Biochemist: What surface of the target does the binder cover?

Structural biologist: A mostly helical stretch of a DUF6284 family protein from Micromonosporaceae, where hydrophobic side chains lie among acidic ones, plus an adjoining loop. Structures and binding effects here are all computed, and none has been measured.

Biochemist: The target sequence is MGKVPLHSLDLGQEPSINDLAAIEREWPLIEAELAVLDAEIALIYAADRGGPSPLDWRRLRRAEARVTRVAAELAARPVAWKAVA

The starting minibinder is SIKKILYIKFEKISKKASPKFKNKVIKVMEELVDAGVSEKKIKQFLLVATRYALSKGSYDSVSKNTIISLANWVIERD

The two are predicted to dock like this:
């Protein structure tokens, strides 16, 4: 068991170290959501060129599936960071 | 253009956010665009800022300084 005392006299600082650690922990989900945004942007550009292709729709569907998979993987992670009463 | 698309995507991400929060984020986003920050980093910033505000339970409680700090943190990541 490692205890590392951190100096935290900057109470009320935002974003806190804990806030940033939570975002870091969820970073794979942020990247998956970014892929959805990229696929949606590609559909917008395809509309300017006569409409989306089947490949464009497939890329969106795959990106959305990745979000679902990554969210499930994060939810399945060990309980080390969950409060256990 | 990329700026127009970023506005559209931010509106989708922040559909339930208050106008005050949206304006704060948009101002920082525009500074990042003008500074030449990559599209990828800017989209990451938009997602991070919105998720942070949701985690705090109040969009209006998130100051512009906090949003700037989040932007800098995202940009400096590898």
């Amino acid at each position: 068991m490692g205890k590392v005392p951190l100096h935290s006299l900057d109470l009320g600082q935002e974003p806190s170290i804990n806030d940033l650690a939570a975002i870091e922990r969820e970073w794979p989900l942020i990247e998956a959501e970014l892929a959805v945004l990229d696929a949606e942007i590609a559909l917008i550009y395809a509309a300017d060129r006569g409409g989306p292709s089947p490949l464009d729709w497939r890329r969106l569907r795959r990106a959305e599936a990745r979000v679902t998979r990554v969210a499930a993987e994060l939810a399945a992670r060990p309980v080390a960071w969950k409060a256990v009463a | 253009s990329i700026k127009k698309i970023l506005y559209i995507k931010f509106e989708k991400i922040s559909k339930k956010a208050s106008p005050k929060f949206k304006n704060k984020v948009i101002k920082v986003m525009e500074e990042l665009v003008d500074a030449g920050v990559s599209e990828k980093k800017i989209k990451q910033f938009l997602l991070v800022a919105t998720r942070y505000a949701l985690s705090k339970g109040s969009y209006d409680s998130v100051s512009k300084n906090t949003i700037i700090s989040l932007a800098n943190w995202v940009i400096e990541r590898d």

What does L70Y/R77M do to the binder?

Structural biologist: It is predicted to be severely damaging. Binder Leu70 originally rests on target Pro15, while Arg77 pairs with target Glu24 and lies against Trp27. Methionine cannot form that salt bridge, but without a reliable pose the cause stays uncertain.

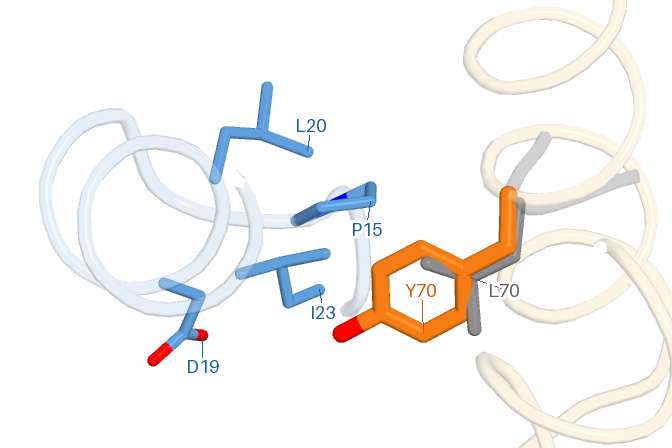
L70Y near target Pro15, Leu20 and Ile23, with the old side chain gray, the new one orange and target residues blue. Throughout, dashed lines are the polar contacts of just the one model drawn; the text goes by what most predictions agree on, which may be fewer bonds.

Biochemist: And K43Y/L70Q?

Structural biologist: Computed binding drops sharply, and the placement is again uncertain. The variant gives up binder Lys43, which pairs with target Asp38 and touches Leu34 and Ile41, and puts a polar group where Leu70 meets target Pro15. Either could hurt.

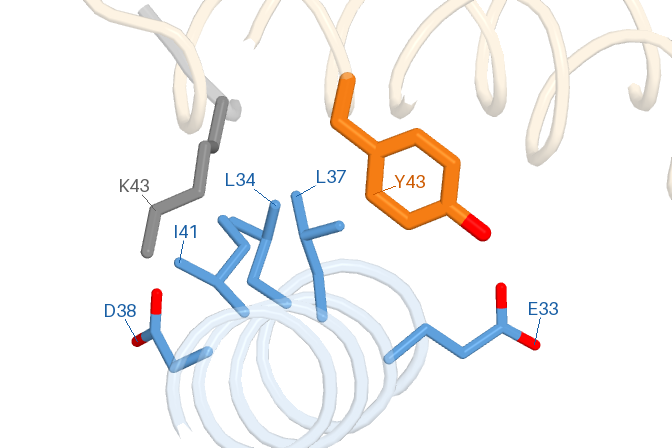
K43Y near target Leu34, Asp38 and Ile41.

Biochemist: What about R51A/K56Q?

Structural biologist: It is predicted to bind worse. Binder Arg51 forms salt bridges with target Glu26 and Glu33, whereas alanine only grazes Ile30. Binder position 56 trades its salt bridge to target Asp19 for a hydrogen bond. Removing both charges may cost too much on an acidic surface.

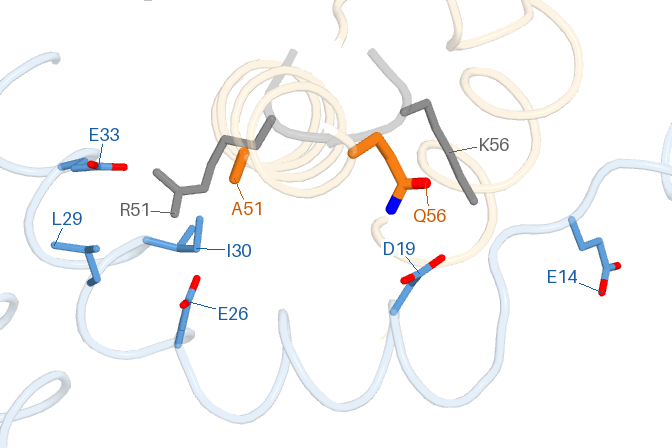
R51A/K56Q near target Asp19, Glu26, Ile30 and Glu33.

Biochemist: How does S1Y/R51K fare?

Structural biologist: Predicted affinity is lower. Binder Lys51 keeps arginine's salt bridges and packing, while Tyr1 loses serine's faint touch on target Tyr45. These small differences don't explain the decline.

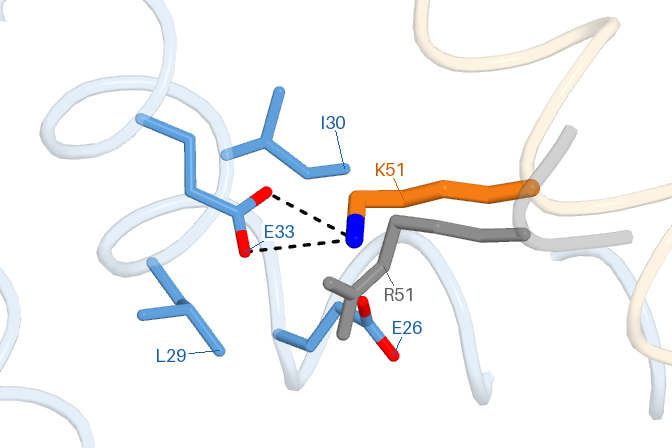
R51K near target Glu26, Ile30 and Glu33.

Biochemist: And K24R/R51A?

Structural biologist: That is predicted to be neutral. Binder position 24 has no lasting target contact with either residue, and Ala51 merely brushes target Glu26. Arg51's salt bridges therefore seem dispensable here.

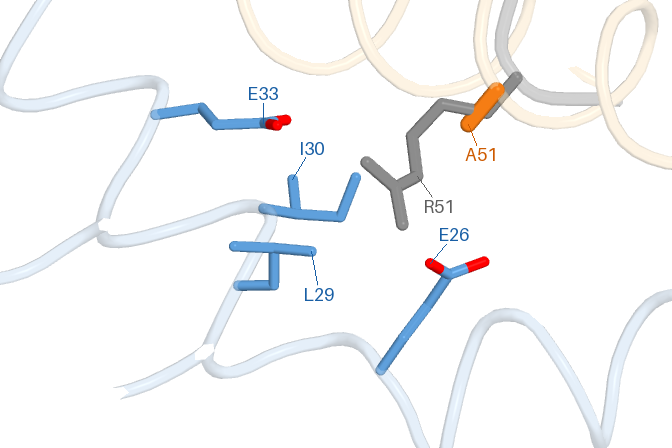
R51A near target Glu26, Ile30 and Glu33.

Biochemist: What happens with K40F/V48Y?

Structural biologist: It is predicted to bind much worse, with no dependable pose. Binder Lys40 normally lies on target Leu34, and Val48 fits against target Ile23 and Trp27, both on the binder's third helix. Aromatic rings may crowd those sites, though the mutations cannot be separated.

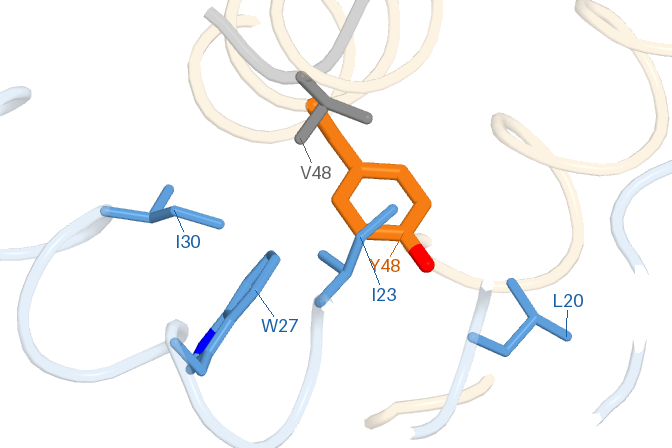
V48Y near target Ile23, Trp27 and Ile30.

Biochemist: What about K43L/L70Y?

Structural biologist: The pair is predicted to be deleterious. Binder Leu43 keeps target Leu34 but loses Ile41 and the Asp38 salt bridge. Tyr70 reaches beyond target Pro15 to Leu20 and Ile23, while binder Tyr52 slips off Pro15. The wider packing apparently fails to offset the losses.

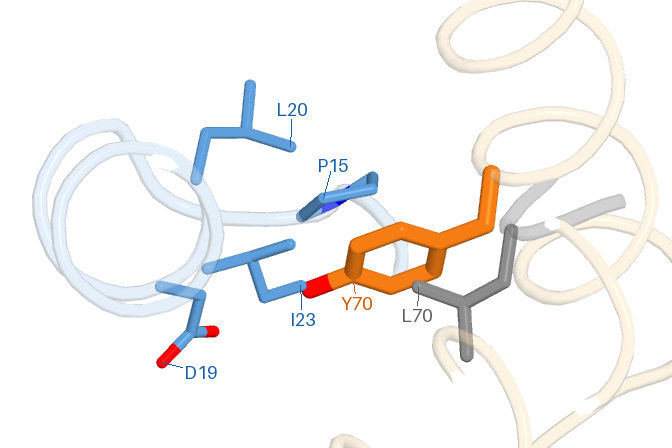
L70Y near target Pro15, Leu20 and Ile23.

Biochemist: And K56Q/T66A?

Structural biologist: It is predicted to be tolerated. Binder Gln56 retains only a glancing contact with target Asp19, and position 66 shifts from target Glu14 to Pro15. So Lys56's salt bridge also seems expendable, although losing it together with Arg51 is predicted to weaken binding.

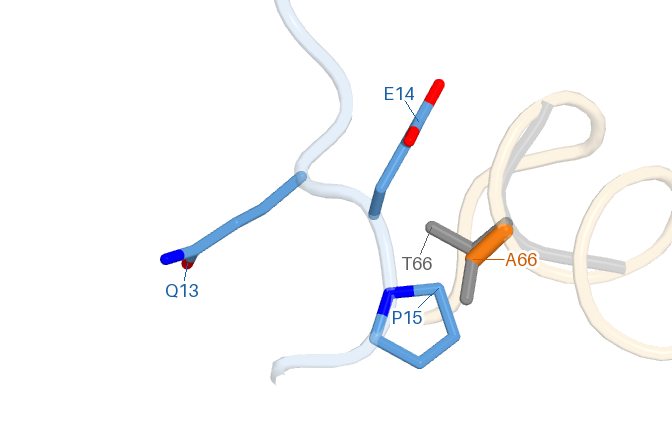
T66A near target Gln13, Glu14 and Pro15, with the old binder laid onto the new pose.

Biochemist: What does Q44W/T66N do?

Structural biologist: Computed binding goes down. Binder Trp44 still touches target Trp27, but replaces glutamine's hydrogen bond to Glu31 with packing. Asn66 only skims the target loop, where threonine sits against Glu14. The ring's bulk or the looser loop contact could be responsible.

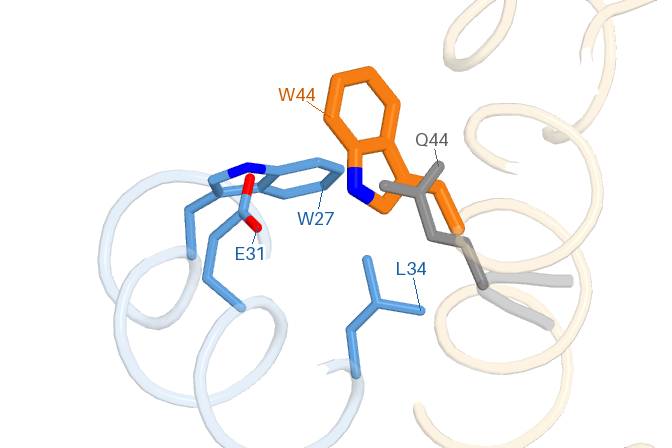
Q44W near target Trp27, Glu31 and Leu34.

Biochemist: And Q44L/R51A?

Structural biologist: It is predicted to be beneficial, and becomes the current lead. Binder Leu44 gives up the hydrogen bond to target Glu31 but spans Trp27 and Leu34, a hydrophobic patch that suits it. Ala51 loses arginine's salt bridges and makes little contact. Since R51A brings no gain in its other pairings, leucine is the likelier contributor, though it is never tested alone.

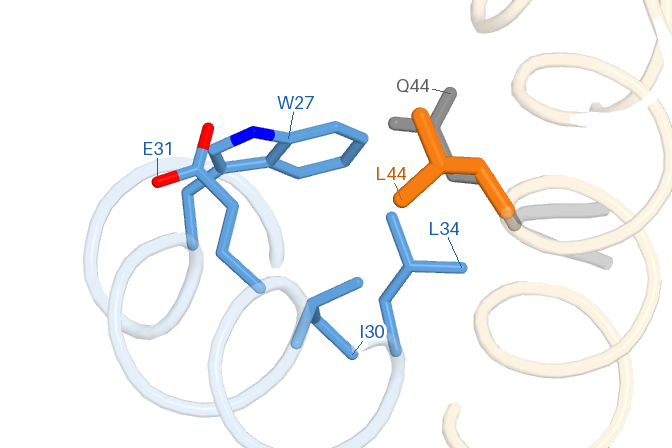
Q44L near target Trp27, Glu31 and Leu34.

Biochemist: With those carried forward, what about K40V/S69T?

Structural biologist: Predicted affinity is far lower. Binder Val40 hardly reaches target Leu34, where lysine's long chain packs, and Thr69 meets target Pro15 as serine does. Lost reach may matter, and both new residues are beta-branched, which helices tend to disfavor. The contacts alone hardly explain so large a fall.

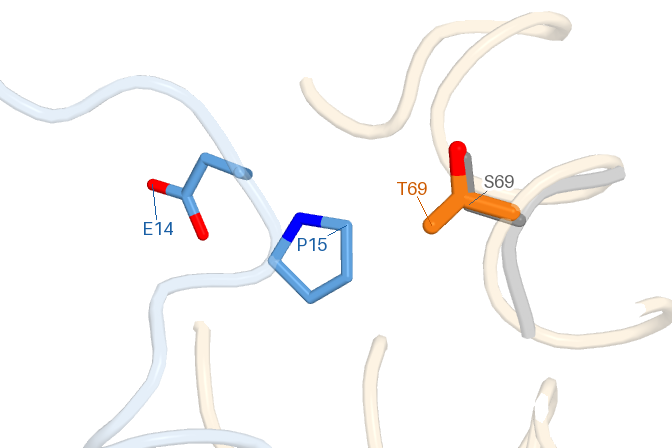
S69T near target Glu14 and Pro15.

Biochemist: And K40E/V48I?

Structural biologist: That is predicted to be strongly deleterious. Binder Glu40 loses target Leu34 and brings negative charge toward an acidic surface. Ile48 adds target Ile30 to Ile23 and Trp27. The binder's first helix also shifts its contacts, with Lys9 switching from target Glu40 to Asp38. Charge reversal is a plausible cause, but crowding at position 48 remains possible.

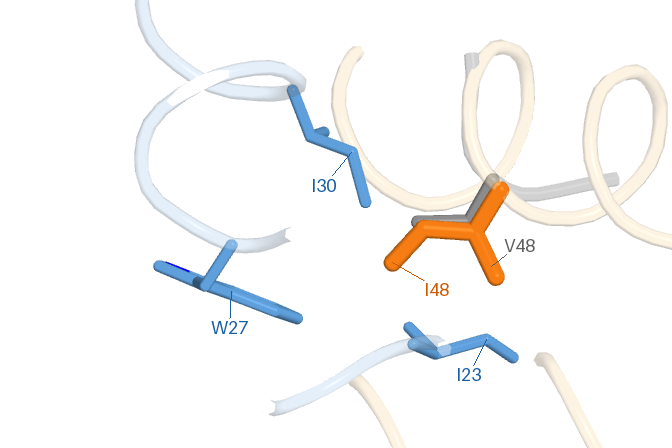
V48I near target Ile23, Trp27 and Ile30.

Biochemist: How does K12I/Y52G fare?

Structural biologist: Computed binding falls steeply, and no convincing pose emerges. In the current lead, binder Lys12 pairs with target Glu40, while Tyr52 covers target Pro15, Asp19 and Ile23 and hydrogen-bonds to Asp19. Glycine removes that ring and may loosen the helix, making it a reasonable suspect.

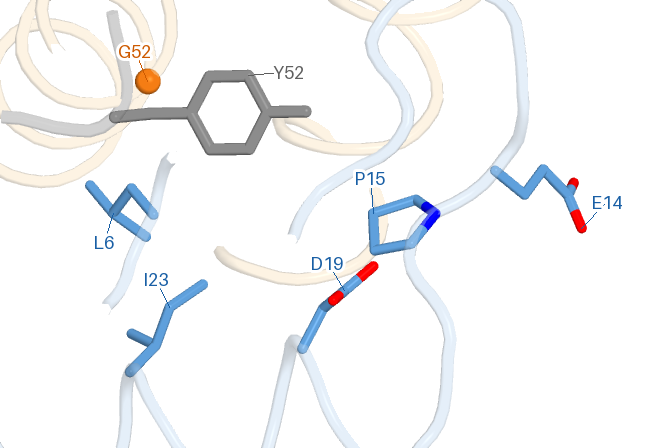
Y52G near target Pro15, Asp19 and Ile23.

Biochemist: What about K9Q/K12E?

Structural biologist: It is predicted to bind better, and takes over as the current lead. Both binder lysines lose their salt bridges to target Glu40. Instead, Gln9 hydrogen-bonds to target Asp38 and the backbone of Leu37, while still packing against Leu37 and Ile41. Binder Glu12 touches Leu37 too, though it sits near the like charge of Glu40. Binder Ile8 gains target Ile41, and Leu47 regains Leu37. A snugger fit may outweigh the repulsion, but neither mutation earns the credit alone.

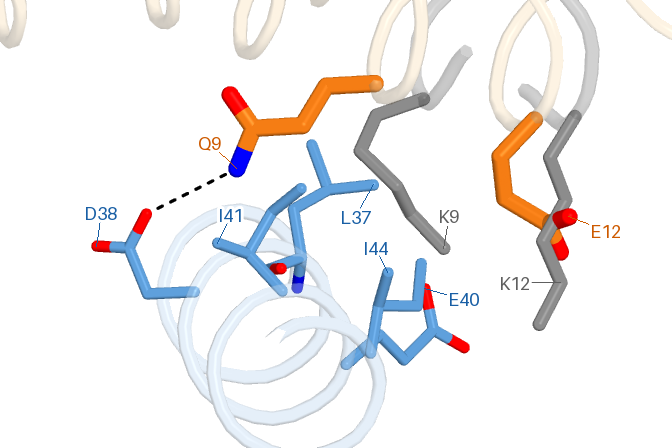
K9Q/K12E near target Leu37, Asp38, Glu40 and Ile41.

Biochemist: On that background, what does L44Q/A51R do?

Structural biologist: Predicted affinity is about the same, so the current lead stays. These reversions restore binder Gln44's hydrogen bond to target Glu31 and Arg51's salt bridges to Glu26 and Glu33. Glutamine now also touches both target Trp27 and Leu34, as leucine does. The earlier advantage of Leu44 with Ala51 may thus depend on context.

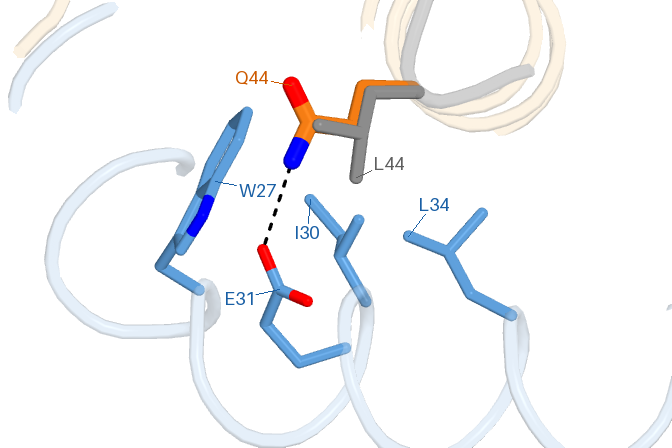
L44Q near target Trp27, Glu31 and Leu34.

Biochemist: And T66S/W73F?

Structural biologist: It is predicted to be damaging. Binder Phe73 keeps target Leu20, Ile23 and Glu24 but loses tryptophan's contact with Trp27, which binder Val74 now touches. Ser66 exchanges packing on target Glu14 for a hydrogen bond to the Gln13 backbone. Farther off, binder Gln9 loses its hydrogen bonds. Any of these might contribute.

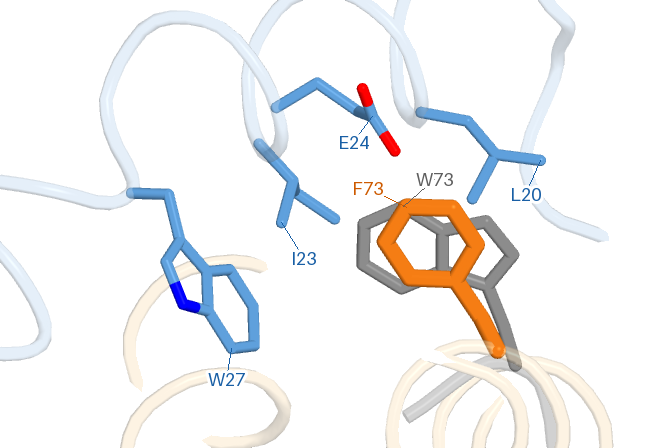
W73F near target Leu20, Ile23, Glu24 and Trp27.

Biochemist: What about A51R/W73F?

Structural biologist: This pairing is predicted to be neutral, leaving the current lead in place. Binder Phe73 again loses target Trp27, and Gln9 its hydrogen bonds, while Arg51 reaches target Glu26, Glu33 and Ile30, which alanine does not. Either arginine compensates for the smaller ring, or T66S accounts for the previous decline.

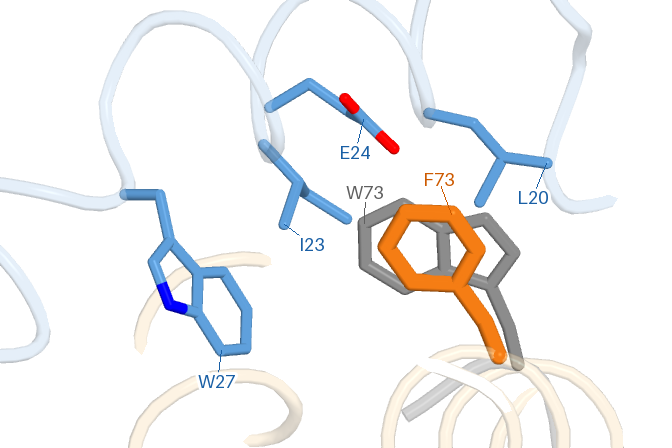
W73F near target Leu20, Ile23, Glu24 and Trp27.

Biochemist: What happens with V48G/R77V?

Structural biologist: It is predicted to bind far worse, and its position on the target is unresolved. Binder Val48 and Arg77 both normally touch target Trp27, with Val48 also meeting Ile23 and Arg77 pairing with Glu24. Shortening both probably strips much of the cover from that patch.

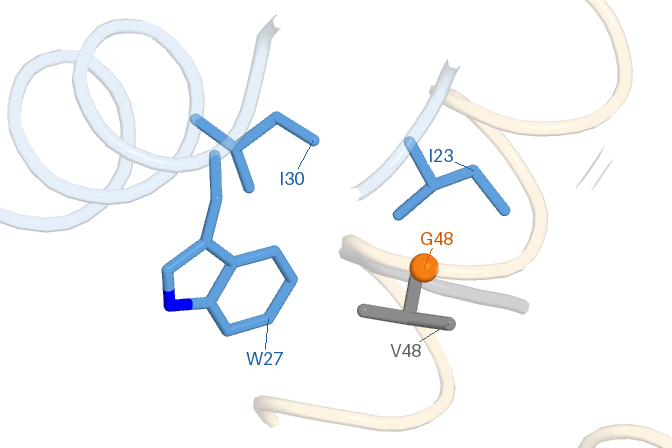
V48G near target Ile23, Trp27 and Ile30.

Biochemist: And V48L/Y52K?

Structural biologist: Predicted affinity is much lower, again without a trustworthy pose. Leucine may fit poorly where binder Val48 meets target Ile23 and Trp27. Lysine suits the nearby acids in charge, but lacks the ring of binder Tyr52, which lies on target Pro15 and Asp19 and hydrogen-bonds to Glu14.

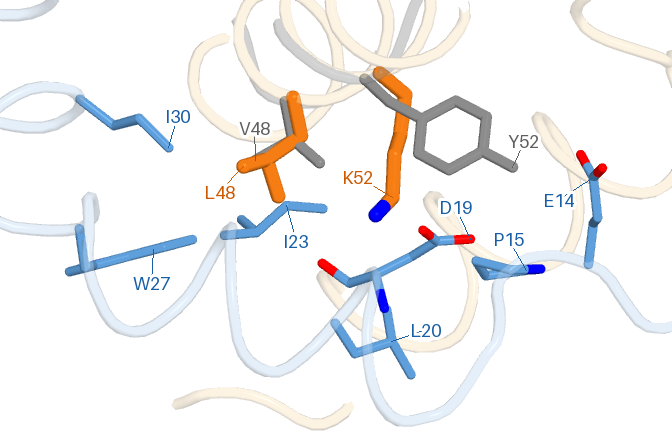
V48L/Y52K near target Glu14, Pro15, Asp19, Ile23 and Trp27, with the variant laid onto the earlier design's pose.

Biochemist: Which design comes out best overall?

Structural biologist: The one carrying K9Q/K12E/Q44L/R51A. It is predicted to bind better than the start, and its interface is modelled with confidence.

Its sequence is SIKKILYIQFEEISKKASPKFKNKVIKVMEELVDAGVSEKKIKLFLLVATAYALSKGSYDSVSKNTIISLANWVIERD

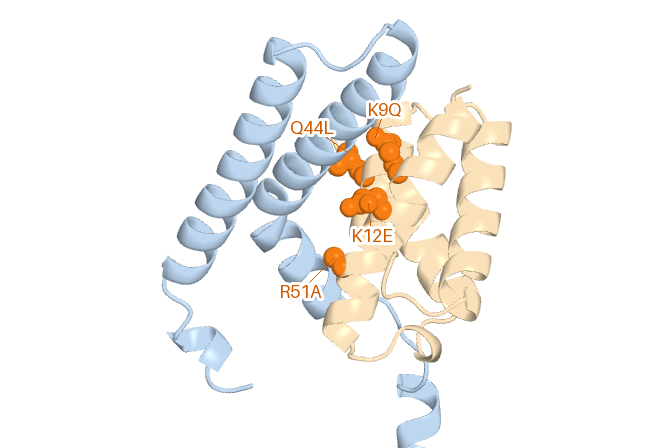
The final complex, with the target pale blue, the binder pale orange and side chains that differ from the start as orange spheres.

Biochemist: So what does this target want from a binder?

Structural biologist: The predictions favor hydrophobic cover along target Leu20, Ile23, Trp27, Ile30, Leu34, Leu37 and Ile41. The binder's third helix supplies much of it through Leu47, a compact valine at 48, and leucine or, in some contexts, glutamine at 44. Its fourth helix adds an aromatic ring at 73, with tryptophan the safer choice. Binder Tyr52 and Leu70 cover target Pro15. On the first helix, the predictions favor Gln9 with Glu12, flanked by isoleucines at 5, 8 and 13 that meet target Leu37 or Ile41.

Positive charge looks most useful where the side chain also packs, as at binder Lys40, Lys43 and Arg77, although Lys9 and Lys12 prove replaceable. Arg51 and Lys56 each seem optional, but dropping both is disfavored. The predictions argue most strongly against resizing Val48, removing Tyr52's ring, or replacing Lys40 or Arg77. Because every variant pairs two mutations, these preferences remain inferences about individual positions.